# Minibinder side chains at a Flavobacteriales ATPase domain

The target is a histidine kinase/HSP90-like ATPase domain-containing protein from a Flavobacteriales bacterium.

Target sequence: MTDPNSNLIRYEGLLTSEVRVQLADLLMAIALTNLGSRGDLKKLFGVAVELLDNAQRYCSAGSVSFQWRIQGSELVIEISNLADKADADRLLAIVSSIQSMTAEQIAEAFKQQLQDPAFGEKGGAGLGMLQIARKVGNRITAAVSPESDGAYRCTSQVTTQLRA

Starting binder: MIEIKIDSAKFELDSSGSRSIVFKDKDGEDIRLYIDENADGGVTLTLESDKNKLTVTVPSPKNAEIVIAVFLKLAAKFLRARSAARKKR

Folding the sequences together gives this model.
């Protein structure tokens, strides 16, 4: 159960390009004014932006849920979106794979995905997760649940240590 | 610059005693802006419509003024409509 006092930002609603830009501006302002004294916060802002960009690319029509919160000494970024079964399965597969990788293995997997001839056709959500993992390591989780016919609620969470 | 049309706004208290300002977007939908004081002295800012909800928590009063200003700037962008004025009943 999330304590409302631990959240810096919570958004629920449709994720348009304009909403994404406005959320990114708000994230930057909050990072610089509240947490800007911690060296990794700008990198973690970039992770939040990547998660929002992924959700926008693969969100079919439903609401997106986004949270950015601090829990003790850890930063947690969570996003939830609808996807079809193929995209949901890809998310689970890439996150499961990342969870078992070292930083070197993540870098190599990202490099191989960029060189894949089919990258532009099918690689968006998986490549975004590898890019995030390159920035913050392998503490990424995903969960998928059915929401309606042919639509699955995909929830991704990134956890990383603040500072030091 | 924050641009809020006051003639389309009204003040309300919800059942929890929170104060809100109600606006109309470009489609005539109600948008509610809440400001709530947290138990620790911080502030929670909420912008809510039937389609969207944005909540920002400022955990320290030291930084609340800056975050409130940025939040209101962004809220004003959500409220800017190329007006097709809708008749109000």
């Amino acid at each position: 159960m999330t304590d409302p006092n631990s959240n810096l930002i919570r958004y629920e609603g449709l994720l348009t390009s304009e909403v994404r830009v406005q959320l990114a501006d708000l994230l930057m302002a909050i990072a610089l004014t509240n947490l800007g004294s911690r060296g990794d916060l700008k990198k973690l802002f970039g992770v939040a932006v990547e998660l929002l960009d992924n959700a926008q690319r693969y969100c079919s029509a439903g609401s997106v849920s986004f949270q950015w919160r601090i829990q003790g000494s850890e930063l947690v970024i969570e996003i939830s979106n609808l996807a079809d079964k193929a995209d949901a399965d890809r998310l689970l597969a890439i996150v499961s794979s990342i969870q078992s990788m070292t930083a070197e293995q993540i870098a190599e997997a990202f490099k191989q995905q960029l060189q894949d001839p089919a990258f532009g056709e099918k690689g968006g959500a998986g490549l975004g997760m590898l890019q995030i993992a390159r920035k913050v390591g392998n503490r990424i989780t995903a969960a998928v649940s059915p929401e309606s016919d042919g639509a699955y609620r995909c929830t991704s969470q990134v956890t990383t240590q603040l500072r030091a | 610059m924050i641009e809020i049309k006051i003639d389309s706004a009204k003040f309300e208290l919800d059942s929890s005693g929170s104060r809100s300002i109600v606006f109309k977007d470009k489609d005539g939908e109600d948008i509610r802006l809440y400001i709530d004081e947290n138990a620790d002295g911080g502030v929670t800012l909420t912008l809510e419509s039937d389609k969207n909800k944005l909540t920002v928590t400022v955990p320290s009063p030291k930084n609340a003024e800056i975050v409130i200003a940025v939040f209101l700037k962004l809220a004003a962008k959500f409220l800017r409509a190329r007006s097709a004025a809708r008749k109000k009943r």

Every structure and every verdict on binding here comes from computation, with no experimental measurement behind it.

## The binder's strand and helix

Step 1 is L54I+K77H. Leu54, on a binder strand, rests against the target's Tyr11 and Leu26, while Lys77, on the binder's helix, touches target Gln22. The pair comes out far ahead in the prediction and becomes the current lead. Ile54 stays on Tyr11, and His77 hydrogen-bonds to target Thr16 and leans on Glu18. Isoleucine suits strands and histidine offers a compact polar ring, but either change could be responsible.

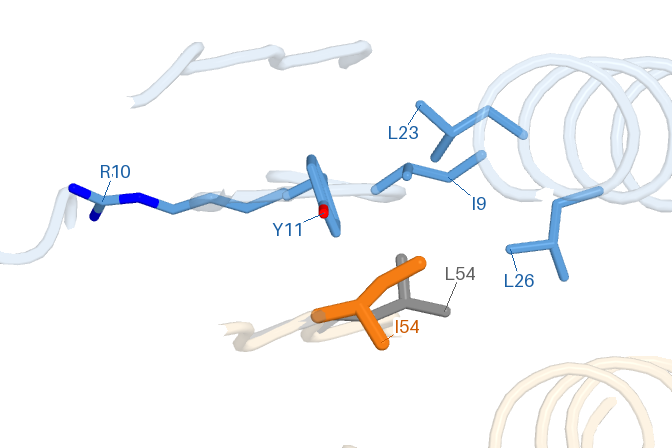
L54I near target Ile9, Tyr11, Leu23 and Leu26, with the old side chain gray, the new one orange and target residues blue. Only one of the repeated predictions is pictured each time, with dashes for its possible hydrogen bonds; the text goes by what most predictions agree on, which may be fewer bonds.

Step 2, T55W, replaces a strand threonine whose backbone pairs with target Arg10. It scores far below the current lead, and the binder has no reliable placement. The large indole may be hard to accommodate beside the paired strands.

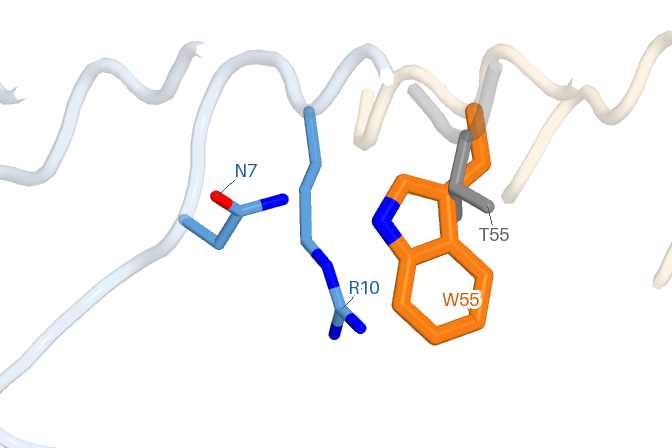
T55W beside target Asn7 and Arg10.

Step 3 makes L74F in the helix, where leucine contacts target Val19 and Gln22. The variant falls far behind in the prediction. The ring reaches target Tyr11, Gln22 and Leu23, but binder Lys73 leaves Gln22 and His77 loses its bond to Thr16. The extra bulk probably shifts the helix.

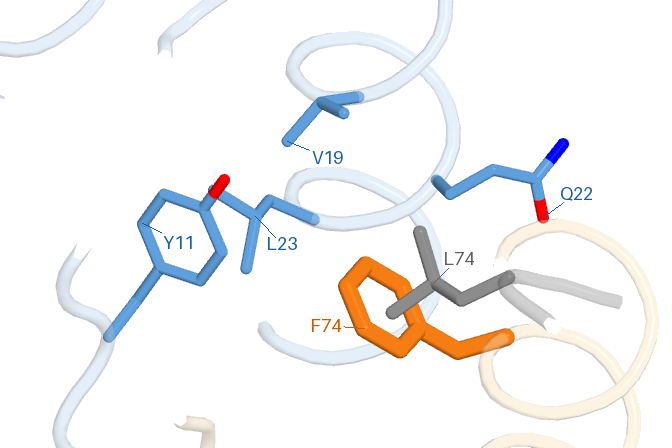
L74F among target Tyr11, Val19, Gln22 and Leu23.

In step 4, V67K+K73H alters helix residues that touch target Leu26 and Gln22, respectively. The result scores far below the current lead, with no dependable binding arrangement. A charged lysine against a hydrophobic surface is the likelier problem, although neither change is tested alone.

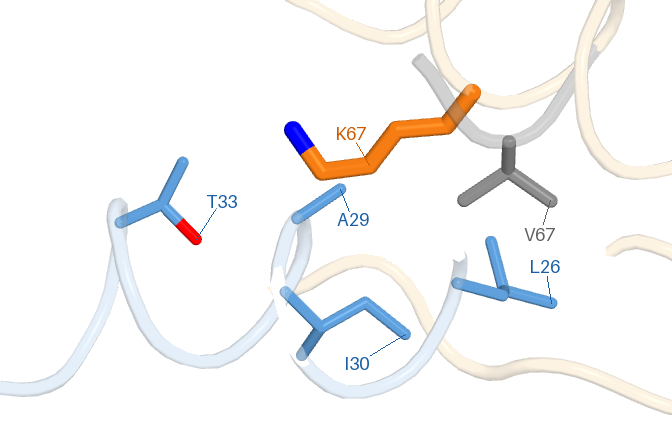
V67K with target Leu26, Ala29, Ile30 and Thr33.

## Around the strand pairing and target Gln22

Step 5 is N52I+T55V. The binder's loop residue Asn52 lies against target Tyr11 and hydrogen-bonds to it and to the Leu14 backbone; Thr55 pairs with target Arg10. This comes out ahead in the prediction and is the new current lead. Ile52 keeps only the packing against Tyr11, and Val55 retains the pairing while adding a backbone hydrogen bond to target Asn7. Binder Val67 now meets target Ile30 and Thr33, and Pro59 meets Asn34, though His77 loses its Thr16 bond. Nonpolar cover for Tyr11 and valine's preference for strands could both contribute.

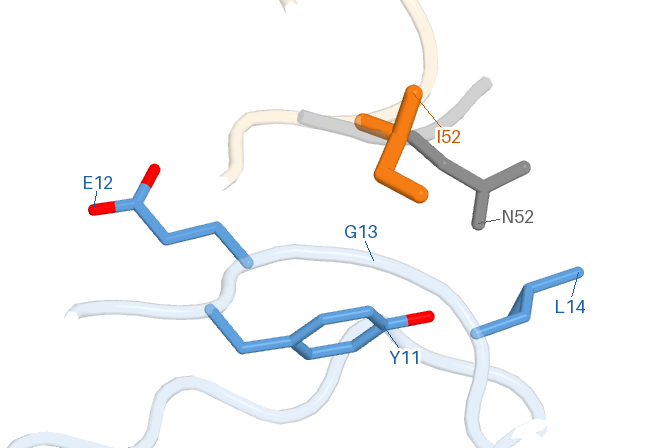
N52I next to target Tyr11, Glu12, Gly13 and Leu14.

Step 6 combines V55E+H77Y. Val55 bonds through its backbone to target Asn7 and Arg10, and His77 sits against target Glu18, Val19 and Gln22. The variant scores below the current lead. Glu55 keeps the backbone bonds without forming a salt bridge to Arg10, and Tyr77 touches only Glu18. Binder Lys73 gains a salt bridge to target Asp25, but Val67 leaves Ile30 and Thr33, so a less snug helix may explain the drop.

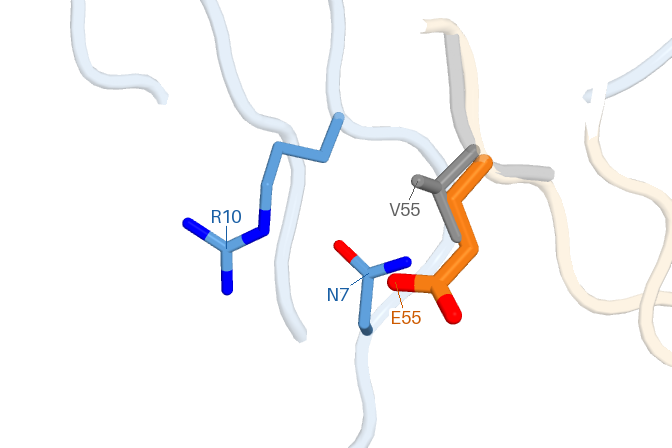
V55E alongside target Asn7 and Arg10.

Step 7 introduces T57I+L74E. Binder Thr57 hydrogen-bonds to target Asn7 and, through its backbone, to Leu8 and Asn34; Leu74 touches target Gln22. The pair lands far behind in the prediction, and no convincing complex emerges. Isoleucine removes a hydroxyl, but partly burying a charge at position 74 could well cost more.

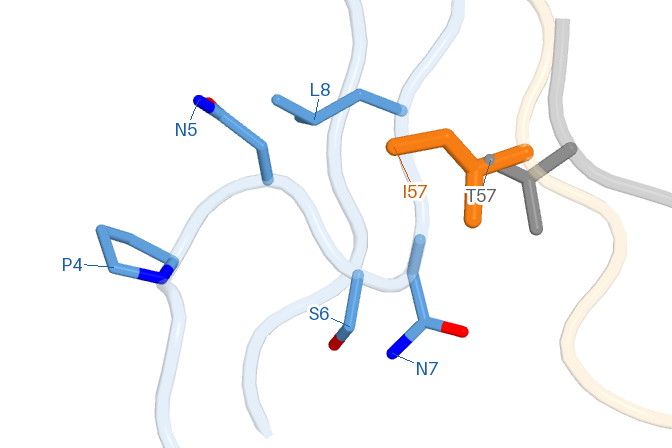
T57I near target Asn5, Ser6, Asn7 and Leu8.

Step 8, L74P+F78M, changes the helix residues lying against target Gln22 and Val19, respectively. It scores far below the current lead and leaves the binder's position uncertain. Proline lacks the backbone NH a helix uses and probably distorts it, while losing the Phe78 ring may add to the damage.

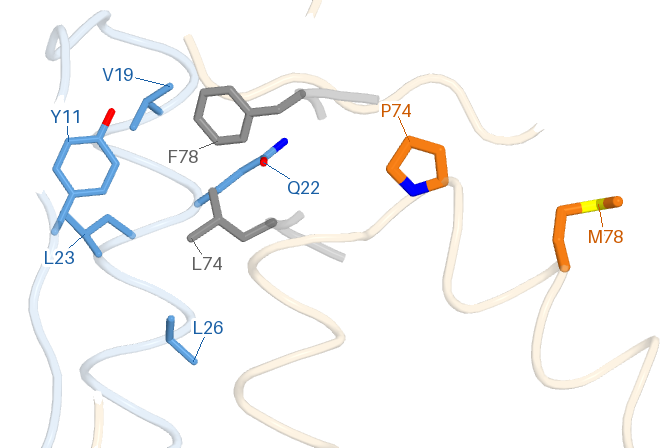
L74P+F78M laid onto the earlier design's pose, near target Tyr11, Val19, Gln22 and Leu26.

Step 9 is K53R+L74V. Binder Lys53 pairs its backbone with target Glu12 and sits near the like charge of Arg10, while Leu74 contacts target Gln22. In the prediction, this comes out behind. Arg53 keeps the pairing and Val74 still reaches Gln22, but Val55 loses its bond to target Asn7. Valine is shorter than leucine and less comfortable in a helix, which may matter, though the arginine cannot be excluded.

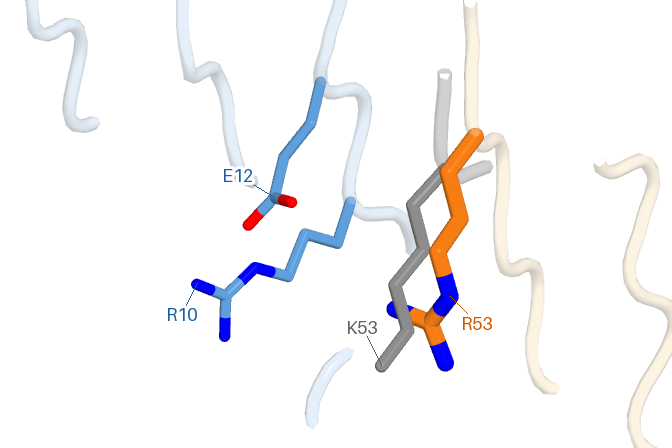
K53R beside target Arg10 and Glu12.

## The edges of the interface and the surface around Leu26

Step 10 makes K51D in a binder loop, where lysine only grazes target Glu12 and Gly13. The change scores far below the current lead. Aspartate is similarly peripheral, also brushing target Leu14, and binder Val67 loses contact with Ile30. Repulsion from Glu12 is conceivable, but the contacts do not explain so large a drop.

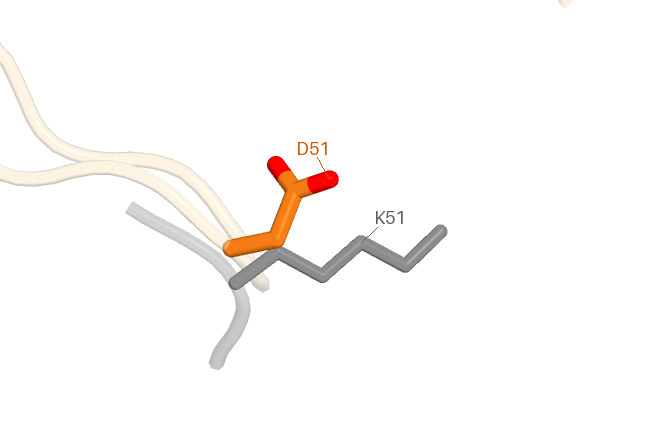
K51D, with no target residue close enough to be drawn.

Step 11, F78H, swaps the helix phenylalanine that rests on target Val19. The prediction puts it far behind. Histidine makes only glancing contact with target Tyr11 and Val19, suggesting that this patch needs a larger, more hydrophobic ring.

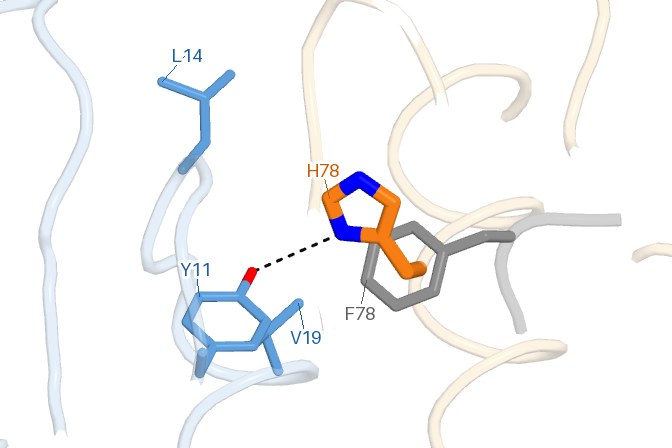
F78H near target Tyr11, Leu14 and Val19.

Step 12 is V55N+F71E, replacing the valine backbone-bonded to target Asn7 and Arg10 and the helix phenylalanine against target Leu26. It scores far below the current lead, and the model finds no trustworthy docking. Asparagine is a poor strand former and glutamate a poor partner for leucine, so either could be at fault.

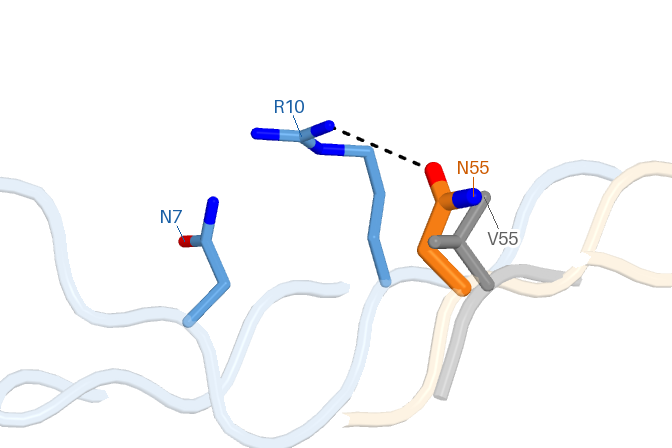
V55N with target Asn7 and Arg10.

Step 13 pairs K51Q+V55I. Binder Lys51 skims target Glu12 and Gly13, and Val55 makes its backbone bonds to Asn7 and Arg10. This variant comes out behind in the prediction. Gln51 stays peripheral and Ile55 preserves the bonds. As in step 6, binder Lys73 gains a salt bridge to target Asp25 while Val67 slips off Ile30 and Thr33, hinting that the bridge cannot make up for that packing.

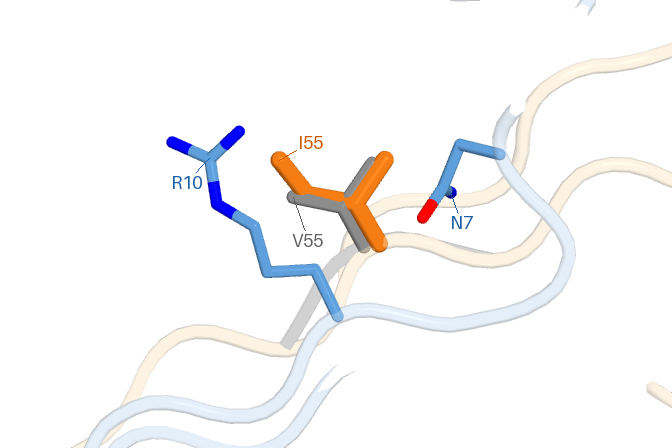
V55I next to target Asn7 and Arg10.

Step 14 makes V70E, where the helix valine lies across target Asp25, Leu26 and Ala29. It scores above the current lead and takes its place. Glu70 keeps that packing and adds a hydrogen bond to target Gln22, although binder Phe71 leaves Leu26. Its methylenes apparently do valine's job while the carboxylate reaches a polar partner, which seems to outweigh the nearby negative charge of Asp25.

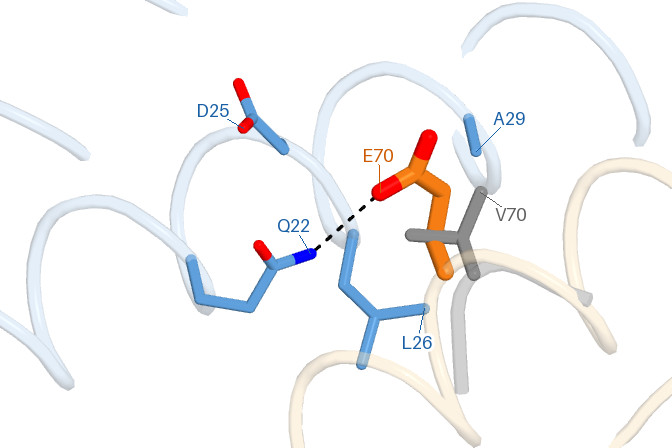
V70E against target Gln22, Asp25, Leu26 and Ala29.

Step 15 is L47Y+L74F. Leu47, on a neighboring binder strand, has no consistent target contact, and Leu74 touches target Gln22. The pair comes out far behind in the prediction. Tyr47 also makes no lasting contact, while Phe74 spreads over target Tyr11, Val19, Gln22 and Leu23. Binder Val55 and Thr57 each lose a bond to target Asn7. Together with step 3, this suggests the ring disturbs the fit despite touching more of the target.

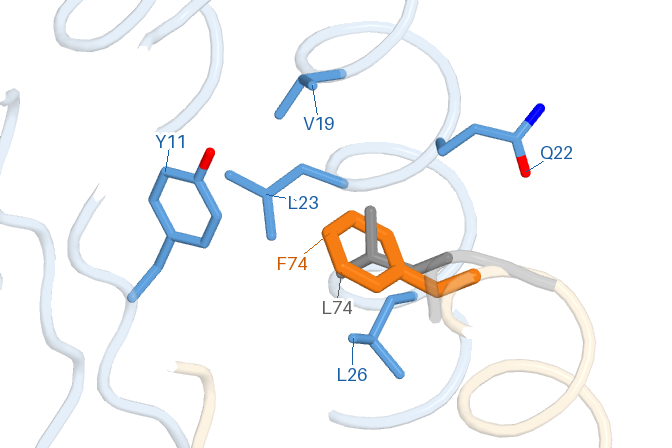
L74F surrounded by target Tyr11, Val19, Gln22, Leu23 and Leu26.

## Near target Ile30, Thr33 and Asn7

Step 16, V56L, lengthens a strand residue nestled against target Ile9 and Ile30. It scores about level with the current lead and is not kept. Leucine has the same partners, and binder Phe71 regains target Leu26. The site seems to accept either aliphatic shape.

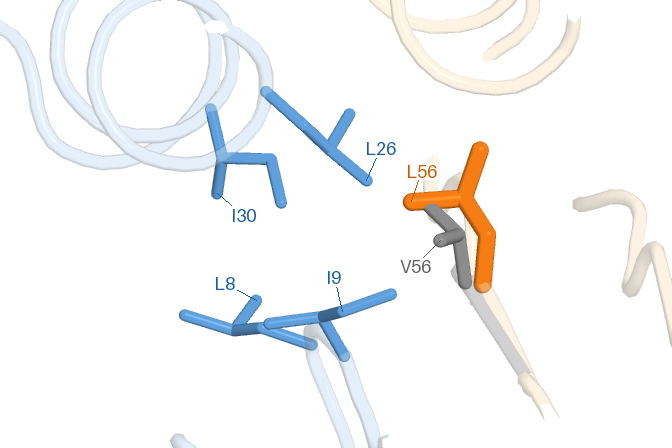
V56L among target Leu8, Ile9, Leu26 and Ile30.

Step 17 is N63A+A64S. Binder Asn63 just brushes target Thr33, and Ala64 has no persistent contact. The prediction is essentially a tie, so the current lead stands. Ala63 grazes Thr33, Ser64 grazes Thr33 and Asn34, and binder Val56 loses target Ile30. These positions are probably too peripheral for such modest changes to matter.

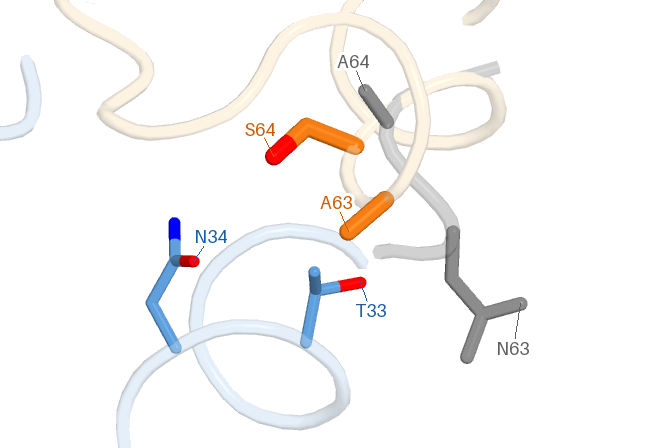
N63A+A64S near target Thr33 and Asn34.

Step 18 makes T57W, replacing the threonine that hydrogen-bonds to target Asn7 and pairs with the Leu8 backbone. It scores about the same as the current lead and is not carried forward. Trp57 keeps the pairing, lies along target Asn7, Leu8, Ile9 and Arg10, and makes a backbone bond to Asn34. Both it and Val55 give up their bonds to Asn7, so added packing may simply offset lost hydrogen bonds.

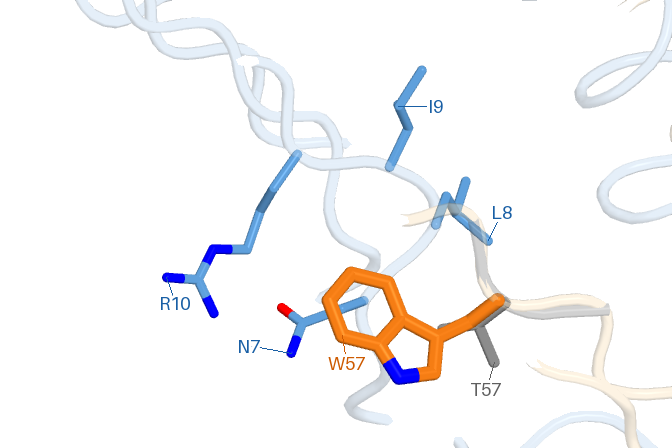
T57W along target Asn7, Leu8, Ile9 and Arg10.

## The whole interface

The best design is the one from step 14, carrying N52I+L54I+T55V+V70E+K77H. It scores far above the starting binder, with a confidently predicted interface.

Final binder: MIEIKIDSAKFELDSSGSRSIVFKDKDGEDIRLYIDENADGGVTLTLESDKIKIVVTVPSPKNAEIVIAEFLKLAAHFLRARSAARKKR

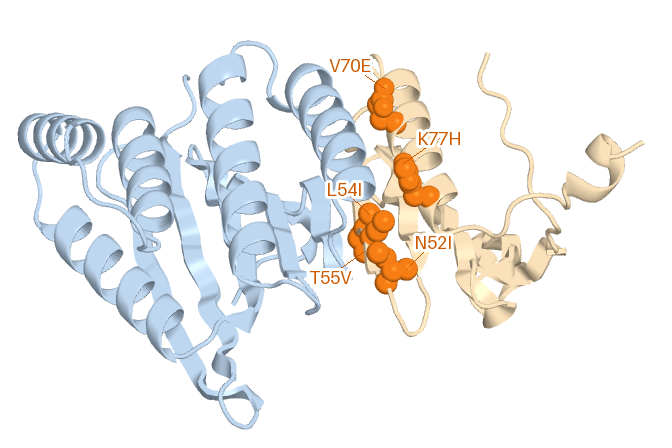
The final complex, with the target pale blue, the binder pale orange and side chains that differ from the start as orange spheres.

The predictions favor a binder strand that pairs through positions 53, 55 and 57 with the backbone of target Glu12, Arg10 and Leu8. Isoleucines at binder 52 and 54 cover target Tyr11, and valine fits at 55, though each arrives with another change. Position 56 takes valine or leucine against target Ile9 and Ile30, and 57 takes threonine or tryptophan.

On the binder's helix, the predictions favor valine at 67 against target Ile30 and Thr33, leucine at 74 beside Gln22, and phenylalanine at 78 over Tyr11 and Val19. His77 sits by target Glu18 and Gln22. Glutamate works at 70, where it can both pack and hydrogen-bond to Gln22.

The changes to avoid, going by the predictions, are tryptophan at binder 55, phenylalanine at 74, histidine at 78 and aspartate at 51. Charges at 67, 71 or 74, and proline or valine at 74, also look risky, although that evidence comes only from paired changes.